Scientist: The target is an ArsR family transcriptional regulator from Mycobacteriales: MSGREELLDLADRWAGLFKLLGDPTRLRLLAVMHHRAPGTATVTDLAEATGVRVATASAALRAMEAAGVVSGERVGREVRYTLDNSRIHDVLHHVGFSHDSYSHESLD

The starting minibinder is: SQEEIRSIQYVIRKLQELREIAQKFLRLAQEQLAKDEREAGEDPTEEDKAFMAWLKEQIKDAKGAISFLSAAIAFVKANLAVAKS

Predicted starting complex, target first:
Amino acid sequence: MSGREELLDLADRWAGLFKLLGDPTRLRLLAVMHHRAPGTATVTDLAEATGVRVATASAALRAMEAAGVVSGERVGREVRYTLDNSRIHDVLHHVGFSHDSYSHESLD
Amino acid sequence: SQEEIRSIQYVIRKLQELREIAQKFLRLAQEQLAKDEREAGEDPTEEDKAFMAWLKEQIKDAKGAISFLSAAIAFVKANLAVAKS
């Protein structure tokens, strides 16, 4: 397998996770979802719990949905998000991740 | 307990494996970018520019992931030291 072919294969499998692990906002949103019952968290709930603007949370959640990390379900006038990726769930579980255990200020 | 120590060791091993994958990905992306920059020279096509921009984004993401994983490994190793004491 050429270096380029191997790079693209690894990107297909792992690039989404690497982007997530380097993005504190996405990690905080996922940590809140990880601690909530599936399908219970709205965009507003997640924004409030993580301290980000609703628009920022919405954009991040839609990007993660497009990447297959979360799934959104319309319930009435709201969209509720669930962490829907077993690999990412397992990483968060193994590192003991929550919004308290991971923050931008403590990473370095 | 011995079960707790084995569980912590397993977590460290899995995080190290994931970091090795990220490091390999980073090396391959950096090598490909350097190659593409040499081959494009002074007149890259739009497709060349787009792919090189994508590579730069992948490099940034992989570096962030490696940084997070290194911090996570250090944290879990500290827990192992406590469990053994």
């Amino acid at each position: 397998m050429s270096g380029r072919e191997e790079l693209l294969d690894l990107a297909d499998r792992w690039a989404g996770l690497f982007k997530l692990l380097g993005d504190p906002t996405r990690l905080r949103l996922l940590a809140v979802m990880h601690h909530r019952a599936p399908g219970t968290a709205t965009v507003t709930d997640l924004a409030e719990a993580t301290g980000v603007r609703v628009a920022t949370a919405s954009a991040a959640l839609r990007a993660m949905e497009a990447a297959g990390v979360v799934s959104g379900e319309r319930v009435g006038r709201e969209v509720r998000y669930t962490l829907d990726n077993s690999r990412i769930h397992d990483v968060l579980h193994h590192v003991g991740f929550s919004h308290d255990s991971y923050s931008h200020e403590s990473l370095d | 307990s011995q079960e707790e120590i084995r569980s912590i060791q397993y977590v460290i091993r899995k995080l190290q494996e994931l970091r090795e994958i990220a490091q390999k990905f980073l090396r391959l992306a950096q090598e490909q970018l350097a190659k593409d920059e040499r081959e494009a020279g002074e007149d890259p096509t739009e497709e060349d520019k787009a792919f090189m921009a994508w590579l730069k984004e992948q490099i940034k993401d992989a570096k962030g992931a490696i940084s997070f994983l290194s911090a996570a490994i250090a944290f879990v190793k500290a827990n192992l030291a406590v469990a053994k004491s």

Colleague: Every structure and binding outcome here is computed rather than measured.

Scientist: Tell me if L18W+A71L in the binder compromises binding.

Colleague: It doesn't; predicted binding strengthens, and this mutant becomes the current lead. On binder helix 1, W18 keeps leucine's contacts with target W14 and L17, and its larger ring also reaches R87 and V91. Binder L71 makes no lasting contact, though neither mutation is tested alone.

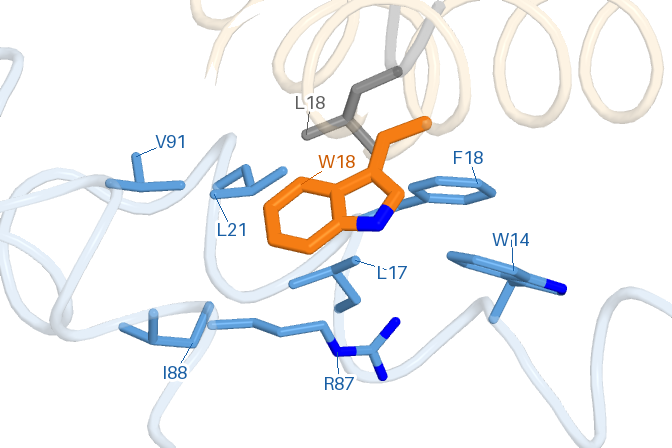
L18W near target W14, L17, R87 and V91, with the old side chain gray, the new one orange and target residues blue. The close-ups each come from a single predicted structure, whose polar contacts are dashed; the text follows the consensus of the predictions, so the two can differ.

Scientist: Could V11S+W18L cost the binder some of its grip?

Colleague: No, the modelled grip tightens, making this the current lead. On helix 1, serine stays against target H94 and adds a hydrogen bond that valine's side chain cannot make. Binder L15 now meets H94 too. These gains may outweigh losing target R87 and V91 when L18 returns.

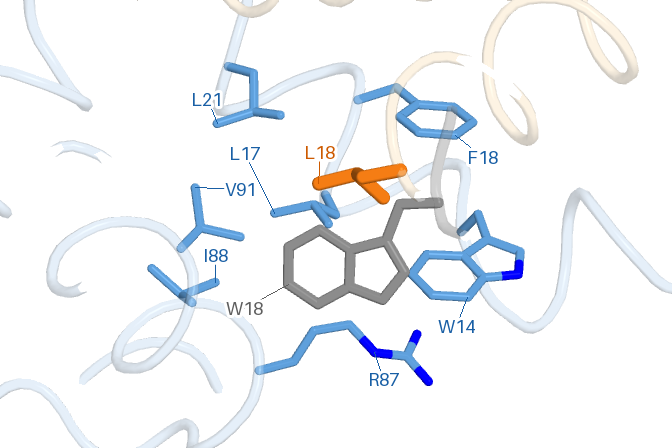
W18L beside target W14, L17, R87 and V91.

Scientist: If we introduce K14Q+V76T, should we expect improvement?

Colleague: No, expect a decline. Binder Q14 still rests against target H94, but on helix 2, T76 loses valine's packing against target V95. Threonine may be too polar for that contact and too short to hydrogen-bond nearby.

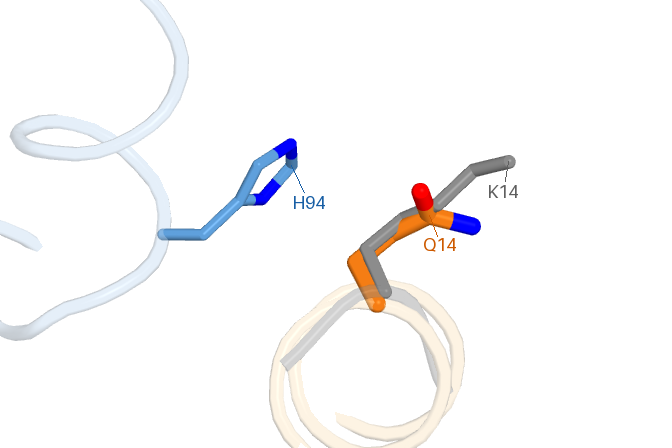
K14Q next to target H94.

Scientist: In the model, does Y10F+A22I+F25P+V82D tighten or loosen the complex?

Colleague: It loosens it greatly, leaving no reliable bound arrangement. In the current lead, F25 lies against target L7, L10, A11 and F18. Proline removes that aromatic ring and probably disrupts helix 1, while binder I22 may crowd target F18. The mutations' individual effects remain unresolved.

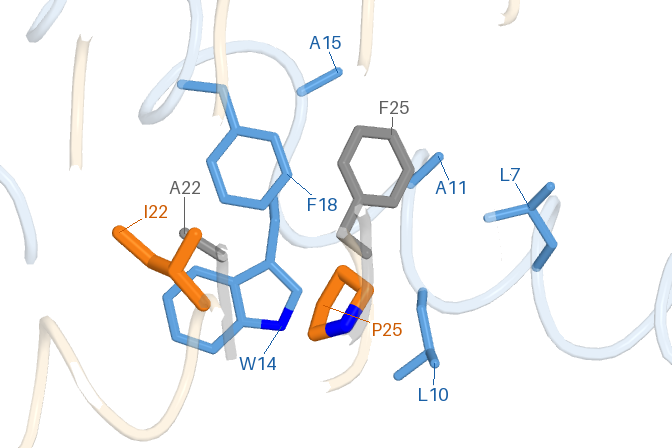
F25P and A22I with target L7, L10, A11 and F18.

Scientist: Tell me whether A62W+A65I compromises binding.

Colleague: Yes, severely in the prediction, and the binder cannot be placed with confidence. Both alanines sit on helix 2 near target F18, with binder A65 also against target L21. Bulky replacements plausibly hold the helices away from the target.

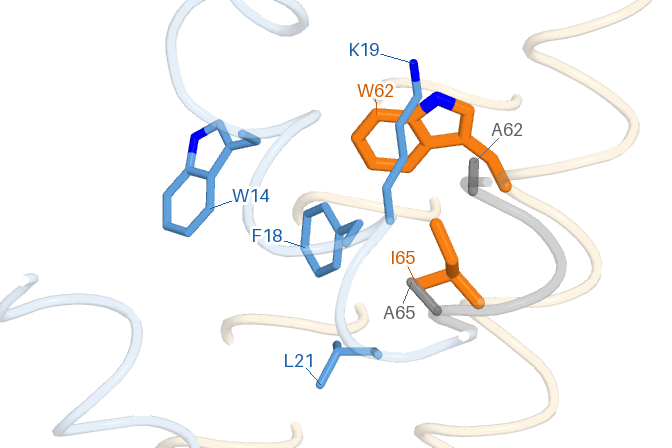
A65I and A62W near target F18 and L21.

Scientist: Could L28V+F51V+L55I+F68N weaken the binder's hold?

Colleague: Yes, the predicted hold loosens. Binder N68 trades packing against target L21, L27 and V95 for a hydrogen bond to the L21 backbone, and binder V51 largely withdraws from target R4 and L8. New contacts, including a salt bridge from binder D36 to target R4, apparently cannot replace the aromatic rings.

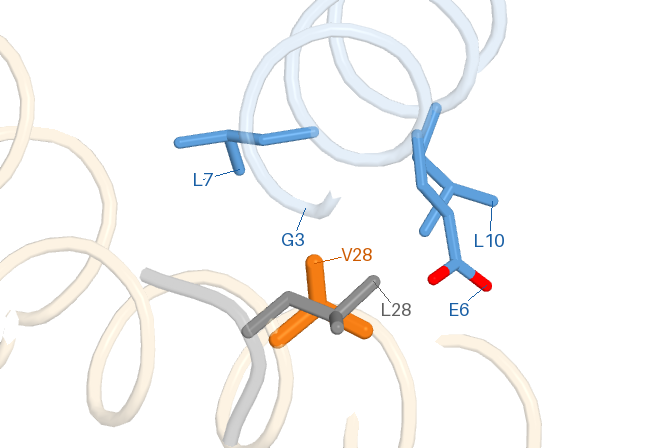
L28V beside target E6, L7 and L10.

Scientist: Should we expect F25Y+L71A+V76R+V82A to improve the binder?

Colleague: Yes, improvement is expected, and this becomes the current lead. The long R76 side chain lies along target V95 and G96 and hydrogen-bonds to the H94 backbone. Binder Y25 keeps phenylalanine's partners, while A71 and A82 stay off the interface. Arginine is a plausible contributor, but its effect isn't isolated.

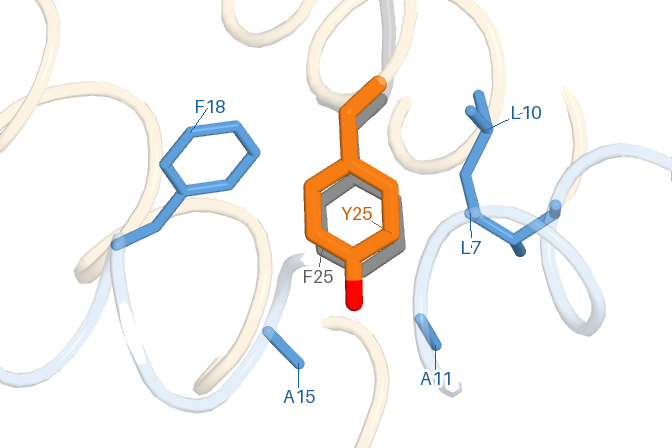
F25Y among target L7, L10, A11 and F18.

Scientist: Does S11I+R76M tighten or loosen the modelled complex?

Colleague: It loosens it sharply. Both hydrogen bonds to target H94 disappear, and binder Y10, K14 and L15 lose their packing there as well. Polar partners seem to hold this region in place better than these hydrophobic substitutes.

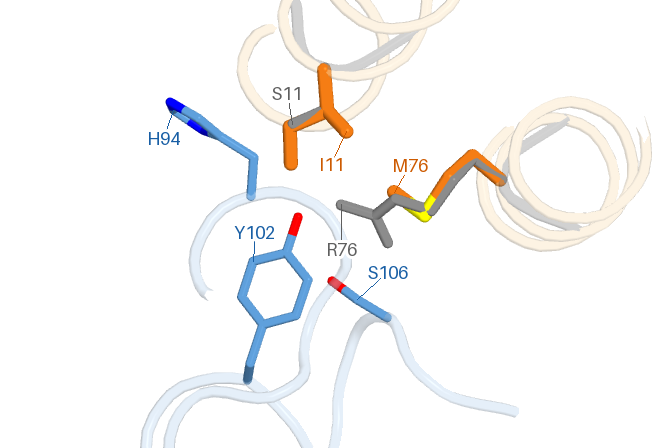
R76M and S11I near target H94, Y102 and S106, with the old binder laid onto the new pose.

Scientist: Tell me if I21Q+F51Y compromises binding.

Colleague: No, predicted binding is intact, though no better, so the current lead stays. Binder Q21 loses target F18 but keeps W14, and binder Y51 meets target R4 as phenylalanine does. Both positions seem to tolerate added polarity.

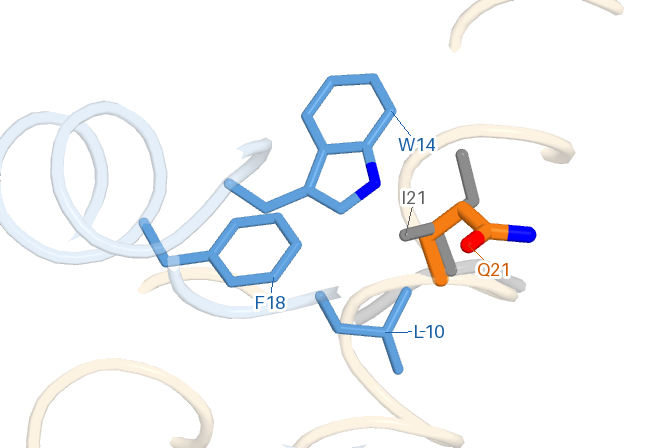
I21Q near target L10, W14 and F18.

Scientist: Could Q32E+D36Y+G64T+F75L cost some grip?

Colleague: No, the computed grip stays about as before. Binder E32 keeps target R4 and L7, and binder Y36 adds a hydrogen bond to R4. That may be offset by binder I21 losing target F18. Binder positions 64 and 75 remain peripheral.

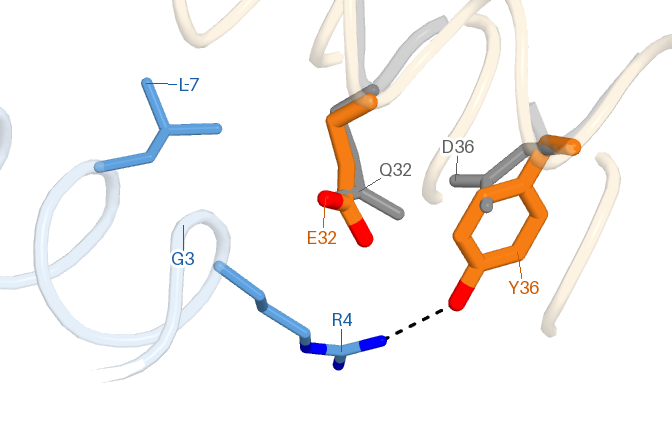
Q32E and D36Y beside target R4 and L7.

Scientist: If we introduce L18K+L28F+Q58H+A65S, should the binder improve?

Colleague: No, a decline is predicted, although binder F28 additionally reaches target G3 and L10, and binder S65 hydrogen-bonds to the target F18 backbone. Binder K18 brings a charge against hydrophobic target W14 and L17, and binder D61 loses its salt bridge to target K19. The charge seems a likely cost, but isn't tested separately.

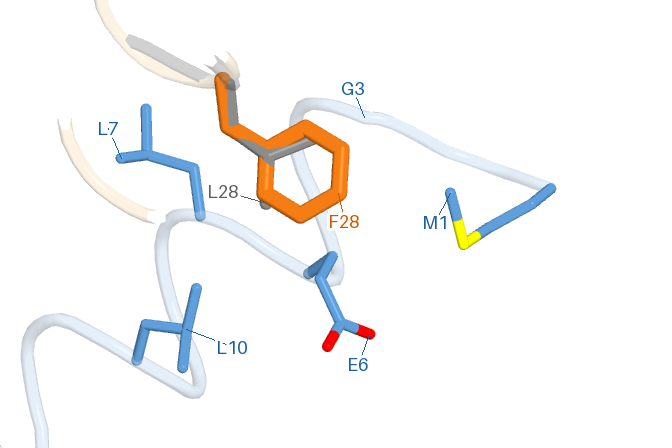
L28F with target G3, E6, L7 and L10.

Scientist: In the model, is the complex tighter or looser with D61S+R76Q?

Colleague: Neither; it is essentially unchanged. Binder positions 57 and 61 lose their salt bridges to target K19, suggesting these are dispensable. Binder Q76 gives up arginine's packing but preserves the hydrogen bond to the target H94 backbone, which may matter more.

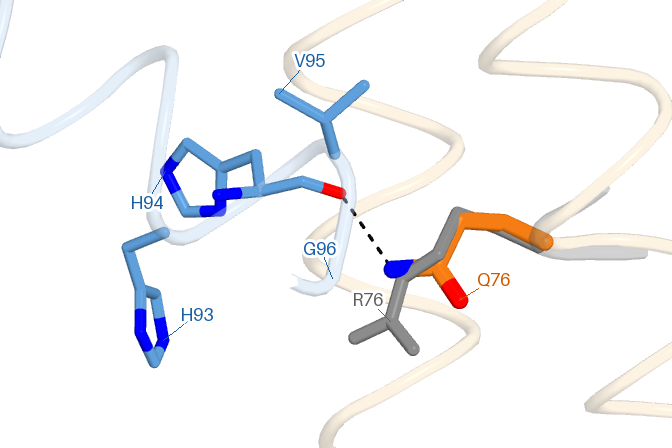
R76Q near target H94, V95 and G96.

Scientist: Tell me whether D36G+F51M compromises binding.

Colleague: No, predicted binding holds level. Both positions ease away from target R4, while binder W54 picks up target L7. Packing against R4 appears to contribute little.

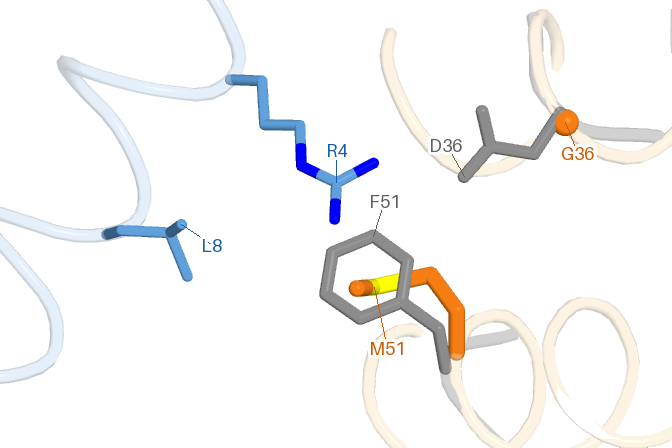
F51M and D36G near target R4 and L8.

Scientist: Could Y25I+D61W loosen the binder's grip?

Colleague: No, the modelled grip is much the same. The smaller I25 keeps target L10 and F18 but loses L7 and A11; binder A29 and W54 now meet L7, perhaps compensating. Binder W61 rests against target A15 and K19 without the salt bridge.

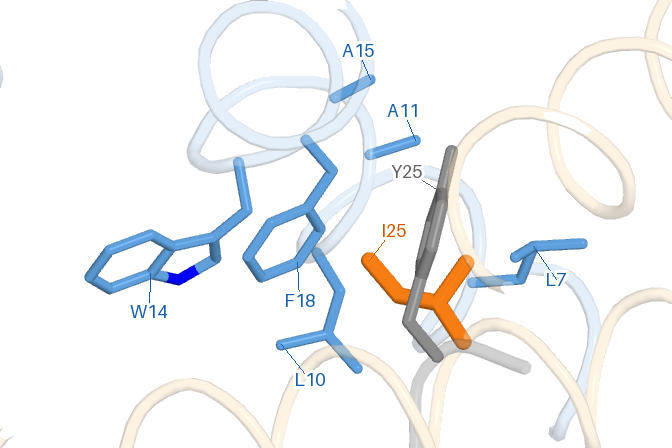
Y25I among target L7, L10, A11 and F18.

Scientist: Would you expect improvement from Q32D+D36Q?

Colleague: No, expect no meaningful change. On helix 1, D32 adds a salt bridge to target R4, which position 36 still only grazes. Competition from water may leave that charge pair little net benefit.

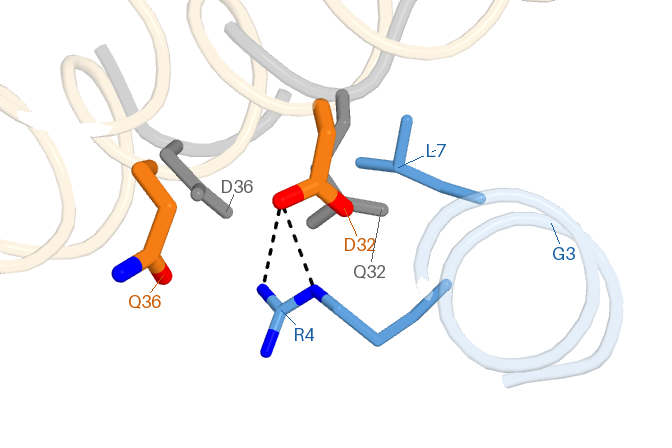
Q32D and D36Q beside target R4 and L7.

Scientist: Does L15F+F51M tighten or loosen the computed complex?

Colleague: It loosens it markedly. Binder F15 still touches target H94 and V95, but binder K14 loses H94 and binder A72 loses V95. Since F51M is tolerated alongside D36G, the likelier cause is the larger ring at 15 displacing its neighbours.

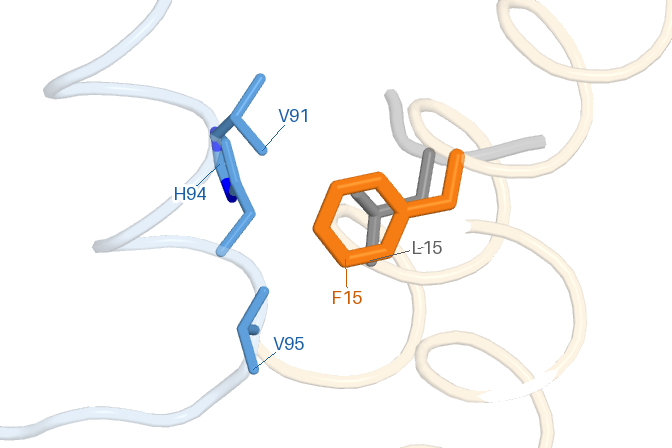
L15F against target V91, H94 and V95.

Scientist: Tell me if A22T+K24I compromises binding.

Colleague: No, predicted binding is about the same. On helix 1, T22 keeps alanine's contact with target F18. Binder I24 loses lysine's salt bridge to target E6 and only brushes E6 and L10, suggesting those contacts are optional.

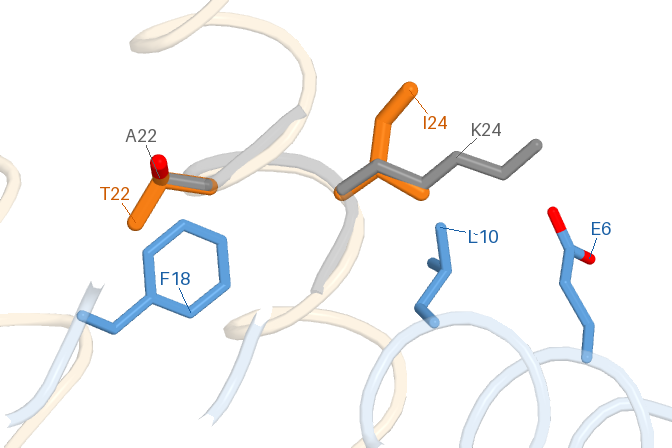
K24I and A22T near target E6, L10 and F18.

Scientist: Which design ranks highest overall?

Colleague: The current lead, which differs from the start by V11S+F25Y+V76R+V82A and is predicted to bind far better: SQEEIRSIQYSIRKLQELREIAQKYLRLAQEQLAKDEREAGEDPTEEDKAFMAWLKEQIKDAKGAISFLSAAIAFRKANLAAAKS

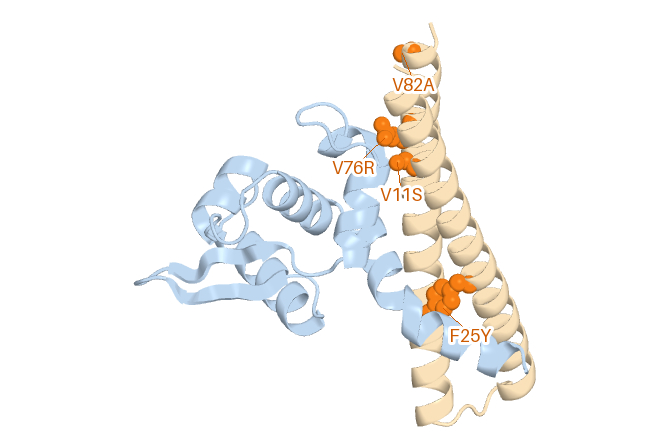
The final complex, with the target pale blue, the binder pale orange and side chains that differ from the start as orange spheres.

Scientist: What does this target want from a binder?

Colleague: The predictions favor hydrogen-bonding partners around target H94: serine at binder position 11 and arginine or glutamine at 76, with leucine at 15. Along target W14, L17, F18 and L21, they favor a hydrophobic residue at binder 18, an aromatic or isoleucine at 25, small residues at 22, 62 and 65, and phenylalanine at 68. Salt bridges to target R4, E6 and K19 seem to matter little.

They disfavor proline within helix 1, charge at binder 18, extra bulk at 15 or at 62 and 65, and hydrophobic replacement of both 11 and 76. Because the mutations come in groups, each single-position preference remains an inference.